The target was a helix-turn-helix protein from Cyanobacteriota: MSRKDRRQEGDSPLEDLRLARTELTQDEFCVMIGIPRATYQRWIKGQTDAKPTIKQLKALARLLKIERIDDLPDDFGPRDRSHSQEEVE

The starting antibody Fv, numbered sequentially along each chain, was: VH: EVQLVESGGGVVQPGGSLRLSCVASGFTSDISSTNWVRQAPGKGLEWVAFVMYRSDTKYYAESVRGRFTISRDDSKNTVFLQMDSLRPEDTAIYYCAKREIEVLSDGSPTYRDHWGQGTLVTVSS VL: QSALTQPASVSGSPGQSITISCTGTTSDIGGDLAVSWYQQHPGKAPKAIIFDTSKRPSGISNRFSGSKFGNTASLTISGLQAEDEADYYCAAYDSSDNWLFGGGTKVTVL

Backbone model:
């Protein structure tokens, strides 16, 4: 069994923040930031890199009570993404 | 004034069906969601199902999955719970809990939580 | 059992402060979660008294406060009064968006 399997579904820093700092479901959260739920799902699973617009980023920061840009996660996907990039190359 | 009225409870034999309704009025938020929450006699609260206004995504507690169906009619501000294959352990008061979500002038979210009076479902042989 | 653990009961005398804990008990919910609190008097529907861990809805007395440390949320009732005698439930969403309730805590005013 390869340890390179991705574990993205349960290990996203963005999902951690949503659950810790809001009582919004994924559907509610996505409506309030203005993204399709499918796009959000791809971000937190690491299937695509997150590319929010400035407006979406501001909404996300307000909902998550993030006051400083340096407090945003650098990557919204799973913390163990290094294994998946090895497989792509 | 905000009001939630549940209806459709009653007495039914095991294996039977009931349809609960939750009619809402006085709500002003564009973003809201509805949960069904039940409480068996002398027991705690148990979540049953969730639907969001203008969304087709639905969530169910594992104990009711495949037997209960939540649905909505947004034009009537009504949420339904269709309960099939009822069991004695489904006996409870069923509450409709509606949450409105708004963004305050400072950009922070706030929640307004509303519960109906509940409707009693009794499943007995 | 309940995925959020609360004590079965807590009691205090009028004017005292009491605290009710709410702790995640499984790996799916053992993390840092935003928590709400509900008060339920006998024969009545629940009422939200705290949302988002520490915020009070409009009309809720400032005698009720919420806090969180690690995976444990706390509801504190200061200046305990007879009308505070009720059942109290914590609630949170898990990673699958199940709405989880604690088992409930009966508050008795002595």

All structures and binding effects described here were computed, not measured.

## Variant 1

Introduced into the starting design, heavy T57V with light L33P produced no net change in predicted binding. In CDR-H2, valine gave up threonine's hydrogen bond to target D27 but packed against target D27 and R37. In CDR-L1, proline only grazed target L19, where leucine had packed. The starting design remained the incumbent.

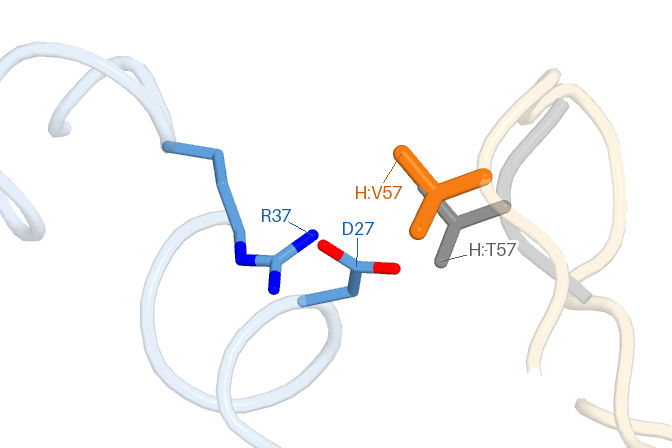
Heavy T57V is shown beside target D27 and R37, with the old side chain gray, the new one orange and target residues blue. In every panel, a dashed line is a polar contact in that particular model; the description keeps to bonds found in a majority of the models.

## Variant 2

Against the incumbent, heavy F50Y/R99L/Y111R was predicted to lose heavily on binding. Heavy F50 had rested on target T25 and E28, while R99 and Y111 of CDR-H3 had both hydrogen-bonded to the backbone of target E23. Leucine's side chain cannot donate such a bond, but no reliable pose emerged to show which substitution mattered.

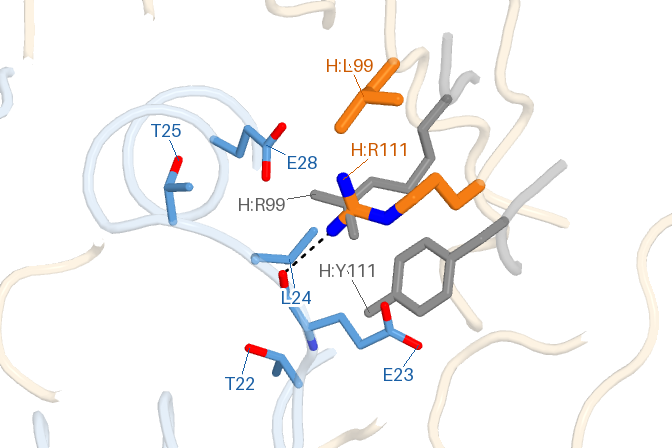
Heavy R99L/Y111R is shown with target T22 through T25 and E28.

## Variant 3

Here heavy T57V/P109L sharply lowered predicted binding, and the complex could not be modelled with confidence. Because T57V had been tolerated in variant 1, suspicion fell on P109L. That CDR-H3 proline had packed against target L63, and its ring may also have held the loop in shape.

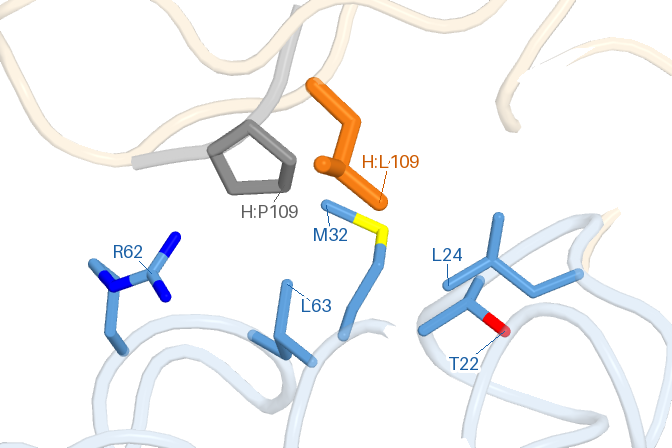
Heavy P109L is shown with target L24, M32, R62 and L63.

## Variant 4

Introduced into the incumbent, heavy T110R with light D32F produced a predicted gain in binding. Heavy position 110 made no lasting target contact before or after, and light F32 only brushed target A20, where aspartate had packed. The benefit may have been indirect: light S27 and I29 now met target D16 and P13, and heavy P109 reached target M32, although heavy F50 and I101 lost some packing. Both substitutions were carried forward.

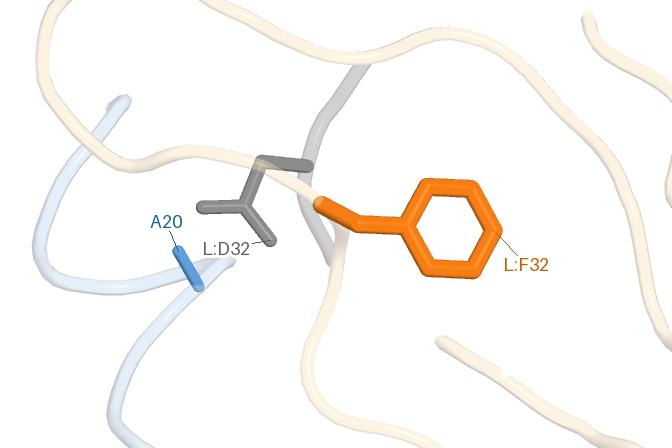
Light D32F is shown beside target A20.

## Variant 5

Against the new incumbent, heavy T57V/R99K with light V35T lost on predicted binding. Heavy K99 kept the backbone bond to target E23 and added a salt bridge to target E28, while light position 35 stayed marginal. However, heavy V57 dropped the hydrogen bond that threonine now made to target R37, and the recent CDR-L1 contacts with target P13 and D16 disappeared. These losses may have outweighed the new bridge.

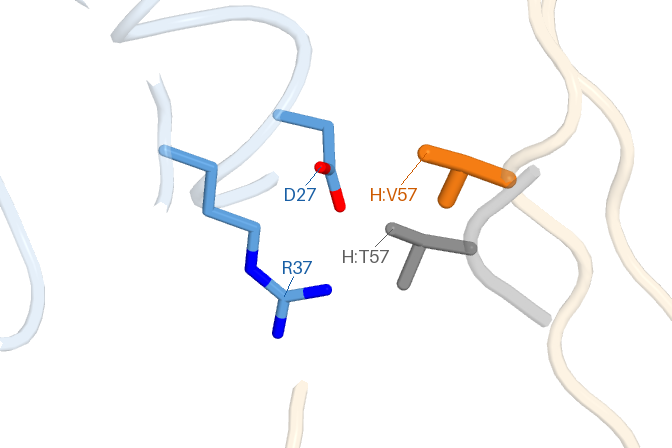
Heavy T57V is shown with target D27 and R37.

## Variant 6

Here light G30H/L33I greatly lowered predicted binding. Glycine had lain lightly against target D16, L17 and A20, whereas histidine reached for target G10 and D11. Isoleucine loosened the contact with target L19, and neighboring CDR-L1 residues let go of target P13, D16 and L17. The loop appeared to have lost much of its hold on this helix.

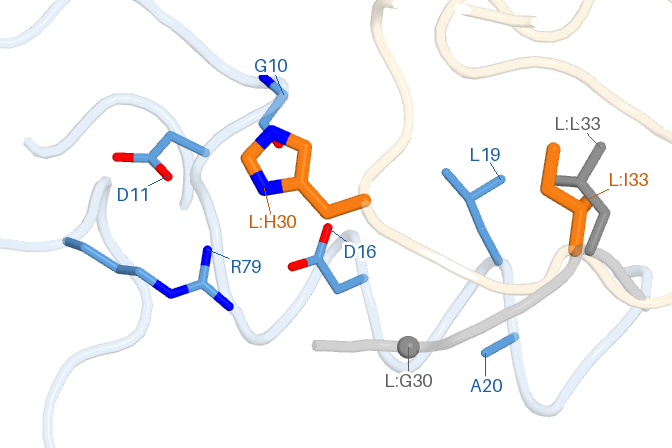
Light G30H/L33I is shown near target G10, D11, D16 and L19, with the old binder laid onto the new pose.

## Variant 7

Introduced into the incumbent, heavy F50I/R99Q with light D97N produced a large loss in computed binding. Both heavy positions lost their target contacts. In CDR-L3, D97 had formed a salt bridge with target R18 and a hydrogen bond to the backbone of target Q26. Neutral asparagine instead bonded to the backbone of target A20, in a different overall pose.

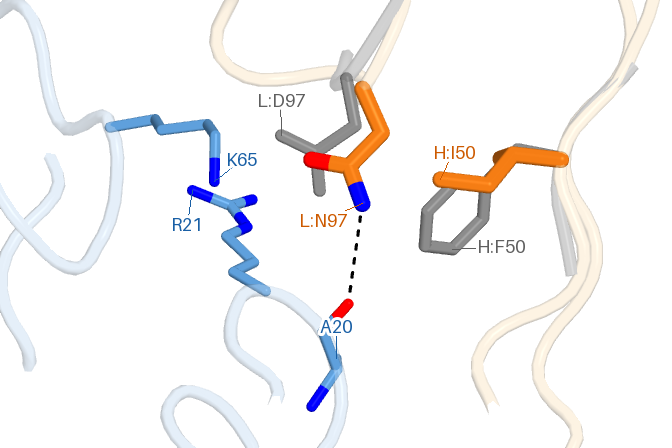
Light D97N and heavy F50I are shown with target A20, R21 and K65, the old binder overlaid on the new pose.

## Variant 8

Against the incumbent, light A34Y/D94G was predicted to lose badly on binding, and it yielded no trustworthy pose. Light A34 had made a backbone-to-backbone hydrogen bond with target L19, an approach perhaps too close to accommodate tyrosine. Light D94 had scarcely touched the target, although glycine there could have loosened CDR-L3.

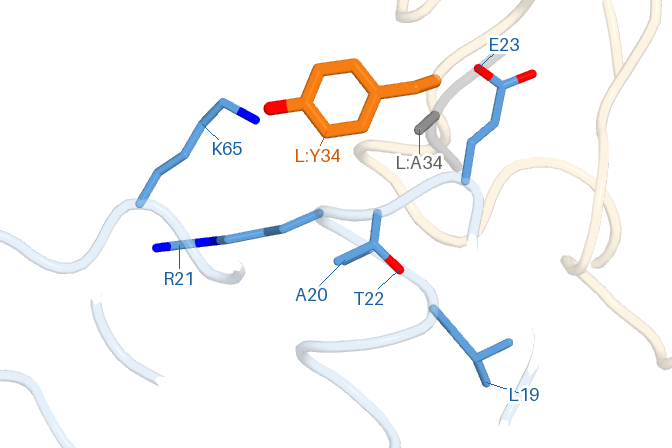
Light A34Y is shown with target L19 through E23 and K65.

## Variant 9

Here heavy M52L/V103P with light W99R raised predicted binding. Tryptophan in CDR-L3 had made no steady contact, but arginine formed a salt bridge with target E23, and heavy R99 gained one too. Heavy L52 kept target D27 and E28 but released V31, and heavy P103 packed against target M32 as valine had. Pairing the glutamate's charge was a plausible cause, though no variant isolated it. All three substitutions entered the incumbent.

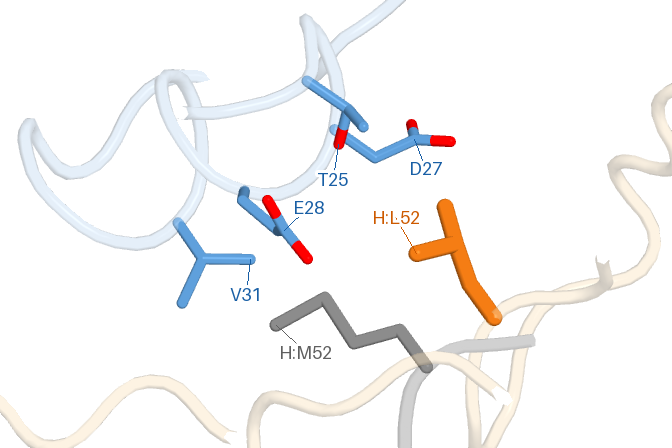
Heavy M52L is shown with target T25, D27, E28 and V31.

## Variant 10

Introduced into this incumbent, heavy D106E/P109F produced a large predicted loss in binding. Phenylalanine met target L24, M32 and L63 just as proline had, and heavy position 106 still skimmed target R62, so local contacts did not explain the result. Elsewhere, the heavy R99 salt bridge moved from target E23 to E28, suggesting a disturbed CDR-H3.

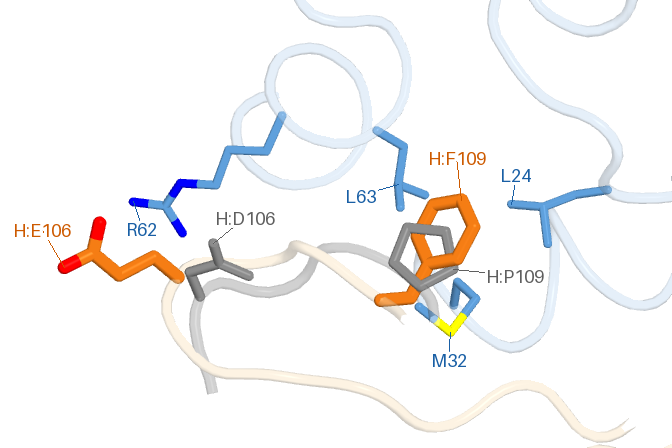
Heavy D106E/P109F is shown with target L24, M32, R62 and L63.

## Variant 11

Against the incumbent, heavy T57D with light G30Y won on predicted binding. Tyrosine packed across target P13, D16 and L17, giving that helix a broad surface that glycine lacked. Aspartate replaced a hydrogen bond to target R37 with a salt bridge, despite lying near the like charge of target D27. Either substitution could have contributed, and both were kept.

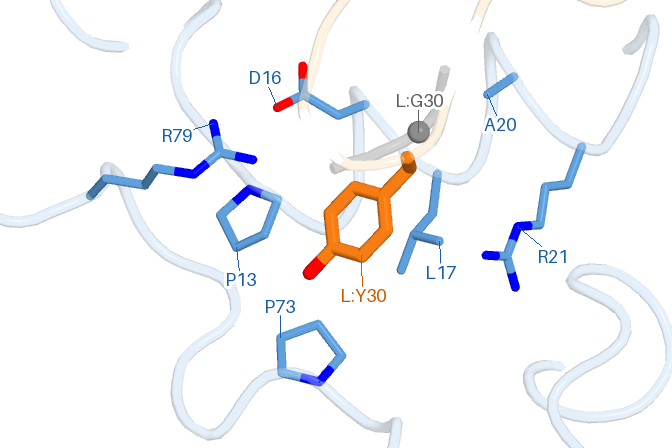
Light G30Y is shown with target residues including P13, D16 and L17.

## Variant 12

Here heavy I101T with light D28S/F32Y steeply lowered modelled binding. Heavy I101 had packed against target L24 and E28, and light D28 against target D16. Afterward the pose shifted, and none of the substituted residues held a steady contact. Removing the like-charge pairing with target D16 did not rescue the variant, perhaps because the smaller, polar threonine could not replace isoleucine's packing.

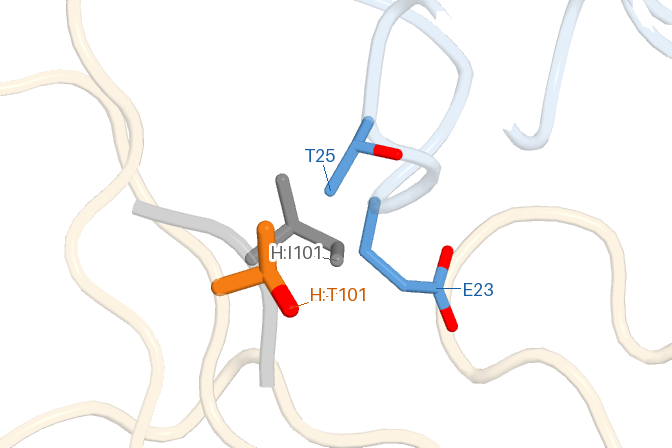
Heavy I101T is shown with target E23 and T25, the old binder superimposed on the new pose.

## Variant 13

Introduced into the incumbent, heavy S55T with light Y30A produced a loss in predicted binding. Threonine in CDR-H2 made fuller contact with target D27, but alanine kept none of tyrosine's packing on target P13, D16 and L17. Light D28 and L33 also lost their contacts. This supported, without proving, a role for the ring.

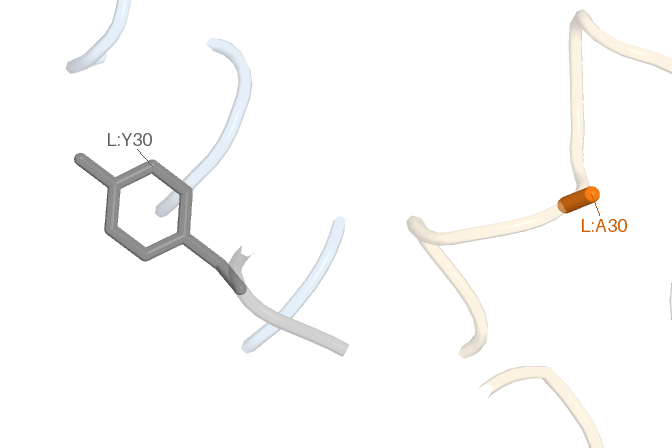
Light Y30A is shown with the old binder laid onto the new pose and no target residue close enough to draw.

## Variant 14

Against the incumbent, heavy P103R with light D97K lost by a wide margin on computed binding. The binder docked differently: heavy position 103 left target M32 for D16 and L19, while light position 97 left target R18, T25 and Q26 for M32. Positive charges facing the target's nonpolar M32 and cationic R18 probably disfavored the earlier pose.

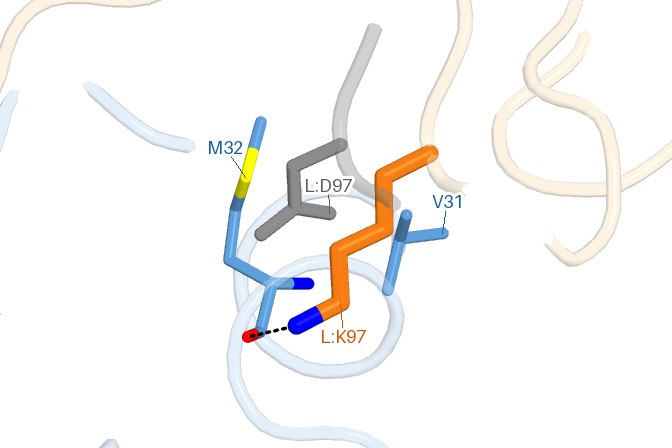
Light D97K is shown with target V31 and M32, the old binder overlaid on the new pose.

## Variant 15

Here heavy D106G with light A34G/D52N strongly lowered predicted binding and left no dependable pose. The backbones of heavy D106 and light A34 had bonded to target R62 and L19, respectively, and light D52 in CDR-L2 had formed a salt bridge with target K65. Added flexibility, lost charge or both may have been responsible.

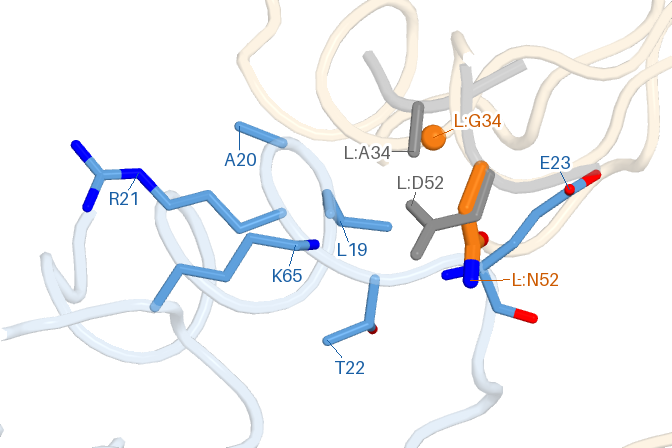
Light A34G/D52N is shown with target L19 through E23 and K65, the variant laid onto the earlier design's pose.

## The resulting design

The best design was variant 11, which carried heavy M52L/T57D/V103P/T110R and light G30Y/D32F/W99R and was predicted to bind far better than the start: VH: EVQLVESGGGVVQPGGSLRLSCVASGFTSDISSTNWVRQAPGKGLEWVAFVLYRSDDKYYAESVRGRFTISRDDSKNTVFLQMDSLRPEDTAIYYCAKREIEPLSDGSPRYRDHWGQGTLVTVSS VL: QSALTQPASVSGSPGQSITISCTGTTSDIYGFLAVSWYQQHPGKAPKAIIFDTSKRPSGISNRFSGSKFGNTASLTISGLQAEDEADYYCAAYDSSDNRLFGGGTKVTVL

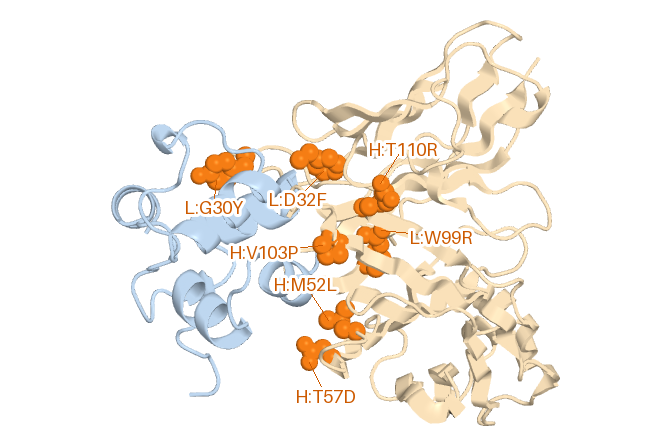
The whole final complex is shown with the target pale blue, the binder pale orange and side chains that differ from the start as orange spheres.

The predictions favored a binder that surrounded target E23 with polar partners: arginine at position 99 of both chains, light S36 and heavy Y111. Acidic side chains suited the target's basic residues, with light D97 facing R18, light D52 facing K65 and heavy D57 facing R37. Nonpolar heavy I101, P103 and P109 covered target L24, M32 and L63. Along the target helix from P13 to A20, the preferred light residues were tyrosine at 30, leucine at 33 and a small alanine at 34.

Since substitutions were always tested together, the cautions remained inferences. The predictions disfavored variants that neutralized or reversed light D52 or D97, enlarged heavy P109, replaced heavy R99, heavy I101 or light A34, or drew CDR-L1 away from the target helix.